Side-chain swaps in an antibody Fv against a stress responsive A/B barrel domain

The starting design is an antibody Fv that sits on a mostly helical face of the stress responsive A/B barrel domain from Eubacteriales. All structures and binding effects here are computed, not measured.

Target: MVRHVIIWDLKEGLTDRESVKAEIKQKLEALAGVVPGLAEIHVYTDLLDSSKGDLMLDSLFESREALAGYQIHPEHLKAAEVVRGAASHRSCADIEI

Starting design: VH: QVQLVQSGAEVKKPGASVKVSCKASGYTITYSFINWVRQAPGQGLEWMGWIFSGWDLKDYAQKVQGRVTMTADTSTSTAYMDLRSLRSDDTAVYYCARLDYYEKSLVIDVWGQGTTVTVSS VL: DIVMTQTPLSLSVTPGQPASISCKSSQSVKDSRGTNLLYWYLQKPGQPPQLLIYEASKRFSGVPDRFSGSGSGTDFTLKISRVEAEDVGIYYCMQLRHLPLTFGQGTKVEIK

This is the structural model for those sequences.
Amino acid sequence: MVRHVIIWDLKEGLTDRESVKAEIKQKLEALAGVVPGLAEIHVYTDLLDSSKGDLMLDSLFESREALAGYQIHPEHLKAAEVVRGAASHRSCADIEI
Amino acid sequence: QVQLVQSGAEVKKPGASVKVSCKASGYTITYSFINWVRQAPGQGLEWMGWIFSGWDLKDYAQKVQGRVTMTADTSTSTAYMDLRSLRSDDTAVYYCARLDYYEKSLVIDVWGQGTTVTVSS
Amino acid sequence: DIVMTQTPLSLSVTPGQPASISCKSSQSVKDSRGTNLLYWYLQKPGQPPQLLIYEASKRFSGVPDRFSGSGSGTDFTLKISRVEAEDVGIYYCMQLRHLPLTFGQGTKVEIK
């Protein structure tokens, strides 16, 4: 199985940051049961003060191929466009478990 | 109409490098994985790796790990495969091929025409 | 790596007669949904491979209905009900279940 973790920084001066976080969470978590091989997906918007970042995605895929399919899935691309408009920086960790 | 058009044939000496291009038209390259697959003369197909240009994601087959670099330029809709330290057994036709969704299923559906690379000592 | 084994490696067929090609994988190519990530390609002389069958049994766009795929898990078959001259080439099975993606050795189909 593959764990896919993303941490995003949101752009400075973003209007209504909490609403933007909620939209990103809603769109990404809606992929559950839609994207083949996506076993778990959670977006955390209430990170502790010790965090370096504003949002965290924690997702689990059956395989590397399932993660690849997720990247190109039309519904994921829609969610990714919202993130691209709001985020200034993206860090990613992928691990096989 | 989706097409992948590859660069022309190359003749190289052992130890040299080759960079094959794969230009996509009819779709946005940043929303797909581009596979690289090679075929030695009279032999079967061998997957070399893939790249997703949207997030700089790539995976290489172990046999070519350390010698291959796959890149993409979204402004020109072109993917590249750079193979270094060429050996005579790298002589092959090199194909690029798109991974995409067809009727909710993953497929490798569109292939480039192939690029012949000859490595002769 | 998943090893894909095709039999036969060569097939000579009288026009209009059926052909059958076996592909066996060293591990299951079925995902957790029960989907077989198994594909069939035809490579005609001098051409790149073209997709015929996806997910073991589904015909790709424009593929004639004389081509059919069957099987599950580790054991798969491609059938051509009536071989035509345009069907000449090398047939490959491929799996997309695990990296690296792997192909069978190929089955050459010729008209006799």
């Amino acid at each position: 199985m593959v764990r896919h973790v993303i941490i995003w920084d949101l752009k400075e001066g973003l209007t209504d940051r909490e609403s933007v976080k909620a939209e990103i969470k809603q769109k990404l978590e809606a992929l559950a049961g839609v994207v083949p091989g996506l076993a778990e997906i959670h977006v955390y918007t209430d990170l502790l003060d010790s965090s370096k970042g504003d949002l965290m995605l924690d997702s689990l895929f059956e395989s590397r191929e399932a993660l690849a399919g997720y990247q190109i899935h039309p519904e994921h691309l829609k969610a990714a466009e919202v993130v691209r408009g709001a985020a200034s920086h993206r860090s990613c960790a992928d691990i096989e478990i | 109409q989706v097409q992948l058009v590859q660069s022309g044939a190359e003749v190289k000496k052992p130890g040299a490098s080759v960079k094959v291009s794969c230009k996509a038209s009819g779709y946005t390259i940043t929303y797909s994985f581009i596979n690289w697959v090679r075929q030695a003369p009279g032999q079967g197909l061998e997957w070399m790796g893939w790249i997703f240009s949207g997030w700089d994601l790539k995976d290489y087959a172990q046999k070519v790990q350390g010698r291959v670099t796959m890149t993409a330029d979204t402004s020109t809709s072109t993917a590249y495969m750079d193979l270094r330290s060429l050996r005579s057994d790298d002589t092959a036709v090199y194909y690029c091929a798109r991974l995409d969704y067809y009727e909710k299923s993953l497929v490798i559906d569109v292939w480039g025409q192939g690029t012949t690379v000859t490595v002769s000592s | 790596d998943i090893v894909m084994t095709q039999t036969p490696l060569s097939l000579s067929v009288t026009p209009g007669q059926p052909a059958s090609i076996s592909c066996k994988s060293s591990q299951s190519v079925k995902d957790s949904r029960g989907t077989n990530l198994l594909y069939w390609y035809l490579q005609k002389p001098g051409q790149p491979p073209q997709l015929l069958i996806y997910e073991a049994s589904k015909r790709f766009s424009g593929v004639p209905d004389r081509f059919s795929g069957s099987g599950s898990g580790t054991d798969f078959t491609l059938k051509i009900s009536r071989v035509e001259a345009e069907d000449v080439g090398i047939y490959y099975c491929m799996q997309l279940r695990h990296l690296p993606l792997t192909f069978g050795q190929g089955t050459k189909v010729e008209i006799k």

Numbering is sequential along each chain. The heavy-chain loops gather around target A68, Q71 and I72 and reach out to R64, L77 and R90. The light-chain loops meet target P36, E62, R64 and E65. Each round alters the current lead, initially this design, and swaps carry forward only if they improve on it.

Problem: Is a variant with heavy-chain K to E at position 58 and light-chain R to L at position 33 predicted to be a poorer binder than the starting design?

Solution: Yes, a poorer one. Beforehand, heavy-chain K58 has no consistent target contact and light-chain R33 rests against target P36. The variant cannot be placed reliably on the target, so contacts explain nothing and neither swap can be singled out.

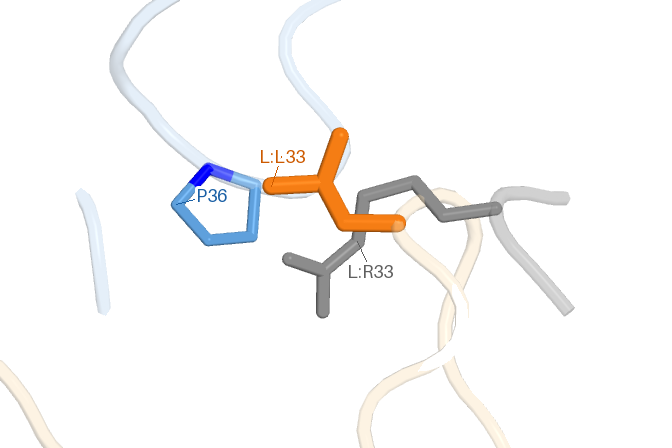
Light-chain R to L at position 33, with the old side chain gray, the new one orange and target P36 blue. These views use one predicted model apiece and draw its polar contacts as dashes; the text counts only contacts that most of the models share.

Problem: Would heavy-chain Y to M at position 31 hurt how the Fv sticks?

Solution: No, it likely has no real effect. Methionine leans on target L77 as tyrosine does, suggesting that this CDR-H1 contact needs no aromatic ring.

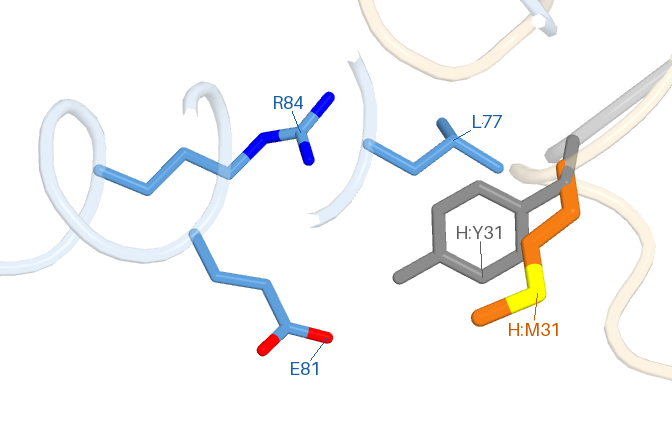
Heavy-chain Y to M at position 31, with target L77, E81 and R84.

Problem: Does light-chain H to N at position 98 make a weaker binder?

Solution: No, predicted binding is about unchanged. Both residues hydrogen-bond to target E65 through the CDR-L3 backbone, which probably makes the side chain secondary.

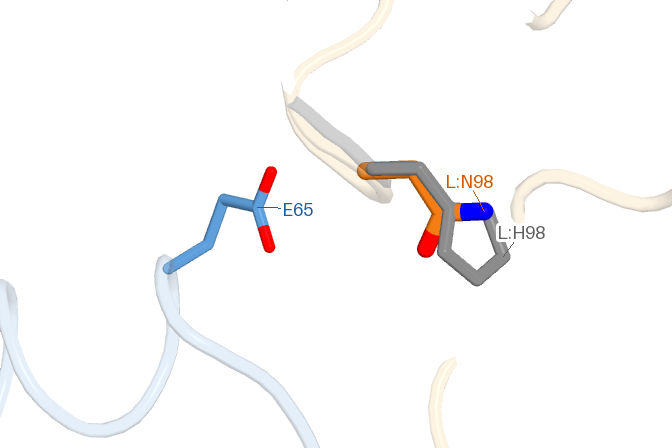
Light-chain H to N at position 98, with target E65.

Problem: Does a variant with heavy-chain Y to V at position 31 lose affinity?

Solution: No, computed affinity is roughly preserved. Even the small valine reaches target L77, so a modest nonpolar contact seems sufficient in this design.

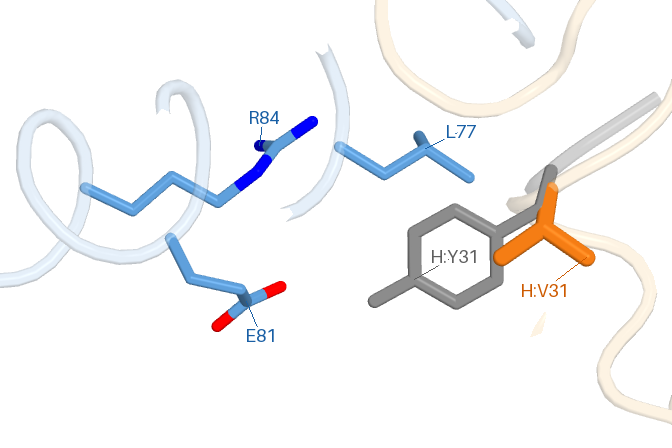
Heavy-chain Y to V at position 31, with target L77, E81 and R84.

Problem: Is the Fv a poorer binder with light-chain L to I at position 99?

Solution: No, it is modelled as equivalent. This CDR-L3 leucine lies against target R64 and E65, with a backbone hydrogen bond to E65. Isoleucine keeps only the R64 contact, so the others appear dispensable.

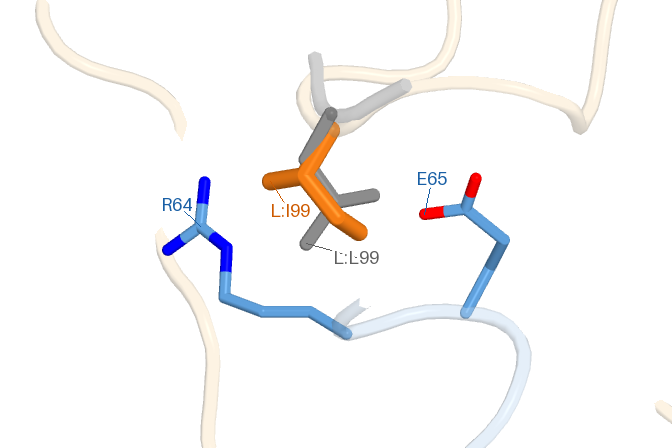
Light-chain L to I at position 99, with target R64 and E65.

Problem: Would heavy-chain L to S at position 106, with light-chain L to M at position 96, hurt binding?

Solution: No, little effect is expected. Serine gives up most of leucine's packing against target G69 and I72, while light-chain position 96 only grazes target E65 either way. Heavy-chain Y101 trades its contacts with target G69 and I72 for a hydrogen bond to H73, which may offset the loss. The starting design remains the current lead.

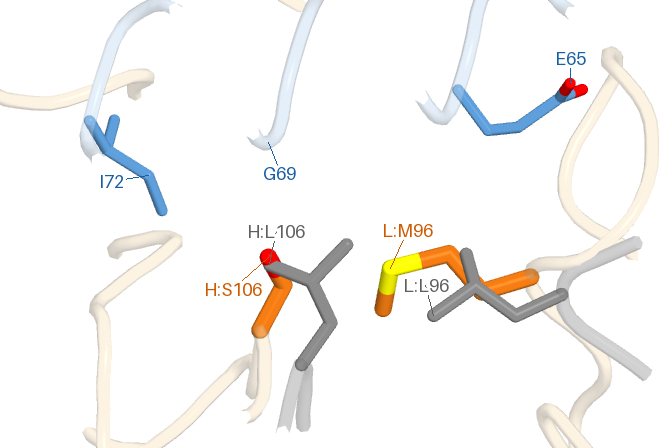
Heavy-chain L to S at position 106 and light-chain L to M at position 96, with target E65, G69 and I72.

Problem: Does heavy-chain L to E at position 57 make a weaker binder?

Solution: No, a stronger one is predicted, and it becomes the current lead. The CDR-H2 leucine merely brushes target Q71 and D94. Glutamate forms a salt bridge with target R90 and a hydrogen bond to Q71, which loses its bond to heavy-chain W55. A carboxylate apparently suits this polar patch better than a hydrocarbon.

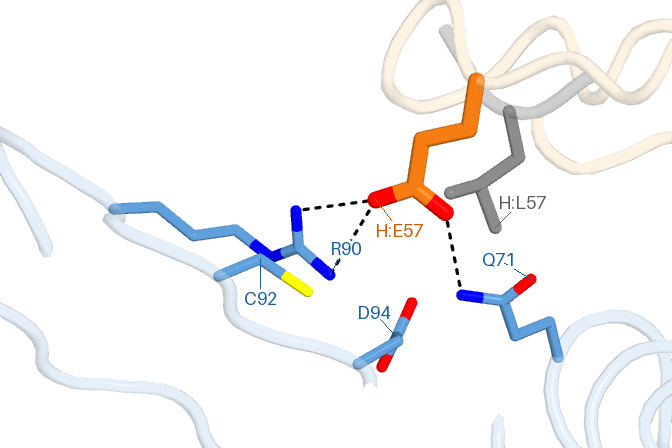
Heavy-chain L to E at position 57, with target Q71, R90, C92 and D94.

Problem: Does a variant with heavy-chain F to H at position 52 and light-chain S to N at position 32 lose affinity?

Solution: Yes, predicted affinity falls. Phenylalanine presses against target Q71 and I72, which the smaller, more polar histidine hardly reaches. Asparagine touches target E62 but lacks serine's hydrogen bonds to it. Either loss could be responsible, even though heavy-chain W55 regains its bond to target Q71.

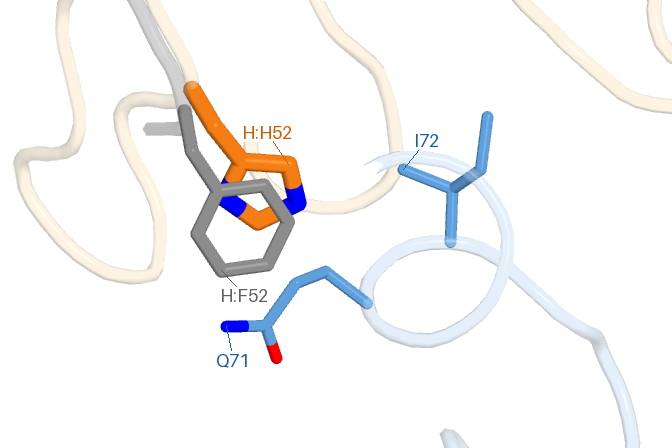
Heavy-chain F to H at position 52, with target Q71 and I72.

Problem: Is a variant with just light-chain R to L at position 33 a poorer binder than the current lead?

Solution: Yes, it is predicted to be far poorer. Both side chains rest on target P36, and the loss of a hydrogen bond from heavy-chain Y31 to target E81 hardly explains so large a drop. Plausibly, arginine's positive charge matters because CDR-L1 faces an acidic patch.

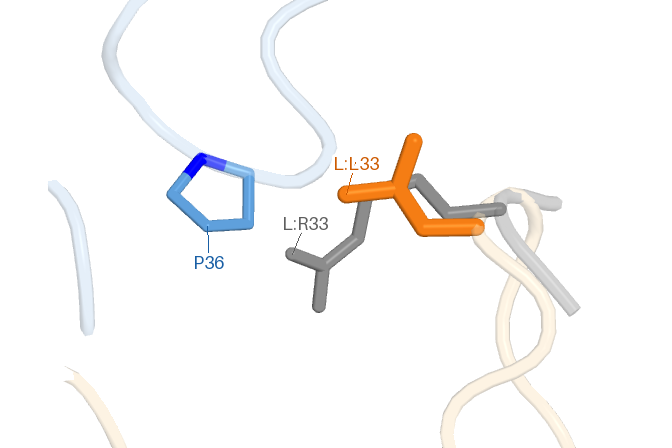
Light-chain R to L at position 33, with target P36.

Problem: Would heavy-chain D to Y at position 59 hurt binding?

Solution: Yes, it is predicted to hurt. This CDR-H2 aspartate forms a salt bridge with target R64, whereas tyrosine only lies against it. Packing seems a poor substitute for the charge pair, though heavy-chain Y31 also loses its bond to target E81.

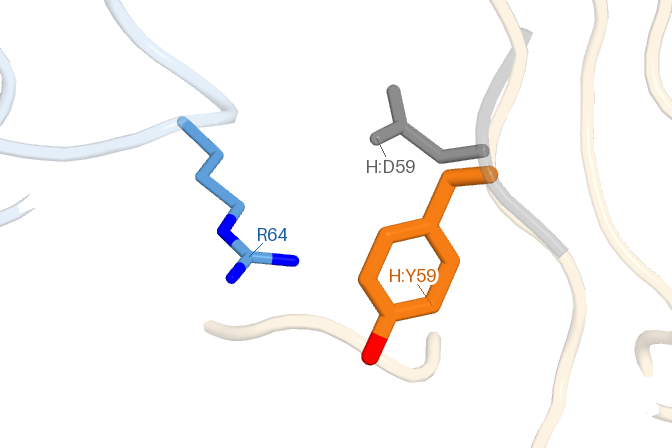
Heavy-chain D to Y at position 59, with target R64.

Problem: Does light-chain D to N at position 31 make a weaker binder?

Solution: No, it is computed to be far stronger, and it becomes the current lead. The CDR-L1 aspartate holds a negative charge near target E62. Asparagine, similar in size but neutral, presumably relieves that repulsion, and it hydrogen-bonds to target E65. Elsewhere, heavy-chain T30 and T74 pick up target R84, heavy-chain W50 shifts from target E65 to R64, and light-chain L99 lets go of E65.

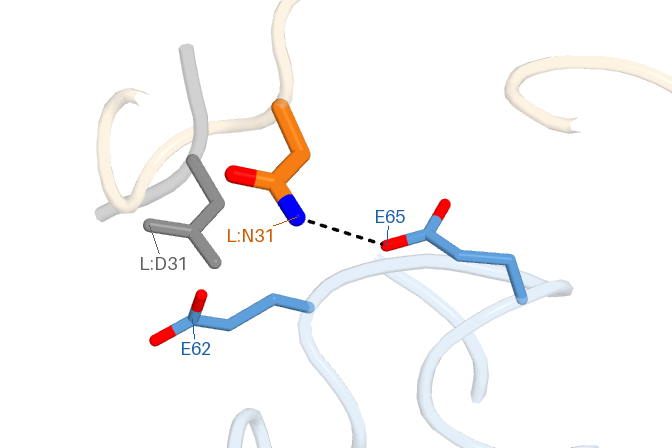
Light-chain D to N at position 31, with target E62 and E65.

Problem: Does a variant with heavy-chain Y to N at position 31 lose affinity?

Solution: Yes, modelled affinity drops. In the current lead, tyrosine spans target L77, A80 and E81 and hydrogen-bonds to E81. Asparagine keeps only L77, and heavy-chain T30 and T74 lose target R84. Since methionine and valine are tolerated, polarity may be the trouble, although those rounds use an earlier lead.

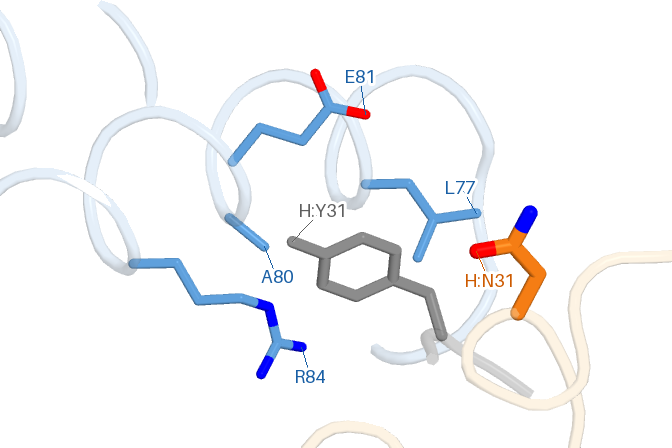
Heavy-chain Y to N at position 31, with target L77, A80, E81 and R84.

Problem: Would two heavy-chain swaps, D to V at position 100 and L to I at position 106, hurt binding?

Solution: No, they are expected to help, and both join the current lead. In CDR-H3, position 100 only skims target I72 before and after, while isoleucine keeps leucine's contact with I72 but drops E65 and G69. Heavy-chain W55 and Y101 gain target V83 and P74 respectively, as heavy-chain Y31 and T74 lose contacts. These mixed changes give no clear explanation, and neither swap can take the credit alone.

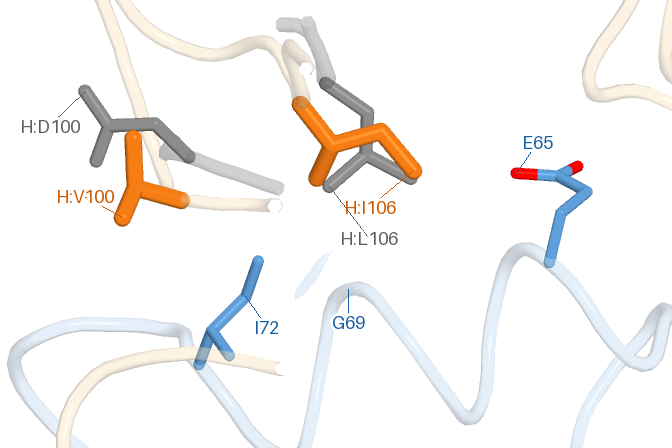
Heavy-chain L to I at position 106 and D to V at position 100, with target E65, G69 and I72.

Problem: Is the Fv a poorer binder with heavy-chain L to I at position 99?

Solution: Yes, it is predicted to be poorer. This CDR-H3 leucine sits against target I72, which isoleucine scarcely meets. The two are equal in size, so branching nearer the backbone probably spoils the fit.

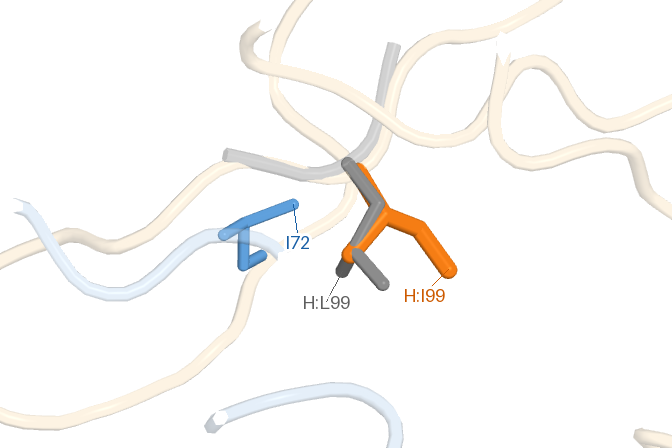
Heavy-chain L to I at position 99, with target I72.

Problem: Do heavy-chain G to L at position 54 and W to F at position 55 make a weaker binder?

Solution: Yes, computed binding is weaker. Leucine adds packing against target R84, while phenylalanine keeps target R90 and gains Q71 but loses tryptophan's reach to A80 and V83. Light-chain R33 also loses its contact with target G37 and its salt bridge to E62. The losses seem to outweigh the gains, but either swap could be the cause.

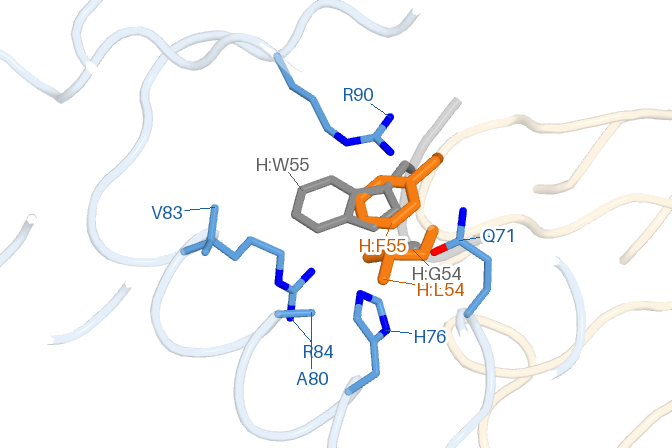
Heavy-chain W to F at position 55 and G to L at position 54, with target Q71, A80, V83, R84 and R90.

The best design overall carries heavy-chain E57, V100 and I106 and light-chain N31, and is predicted to bind far better than the start.

Final design: VH: QVQLVQSGAEVKKPGASVKVSCKASGYTITYSFINWVRQAPGQGLEWMGWIFSGWDEKDYAQKVQGRVTMTADTSTSTAYMDLRSLRSDDTAVYYCARLVYYEKSIVIDVWGQGTTVTVSS VL: DIVMTQTPLSLSVTPGQPASISCKSSQSVKNSRGTNLLYWYLQKPGQPPQLLIYEASKRFSGVPDRFSGSGSGTDFTLKISRVEAEDVGIYYCMQLRHLPLTFGQGTKVEIK

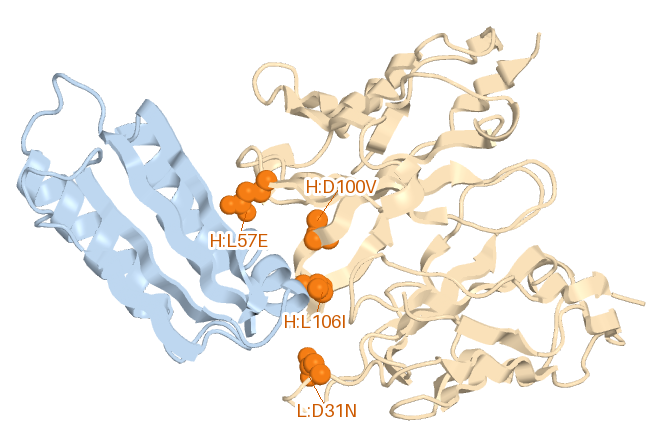
The final complex, with the target pale blue, the binder pale orange and side chains that differ from the start as orange spheres.

The predictions favor a nonpolar cluster around target I72, supplied by heavy-chain F33, F52, L99, Y101 and I106, with leucine preferred to isoleucine at position 99. Beside it, heavy-chain W55 covers target A80 and V83, and heavy-chain position 31 suits tyrosine or a nonpolar residue against target L77.

Around that cluster they favor matched charges: acidic heavy-chain E57 and D59 opposite target R90 and R64, and light-chain N31 and S32 as neutral hydrogen-bond partners, with positive R33, opposite target E62 and E65. They argue against placing an acid by that patch, removing light-chain R33, trading a salt bridge for bulk, or using asparagine at heavy-chain position 31. Less certainly, since those swaps come in pairs, they disfavor smaller rings at heavy-chain positions 52 and 55.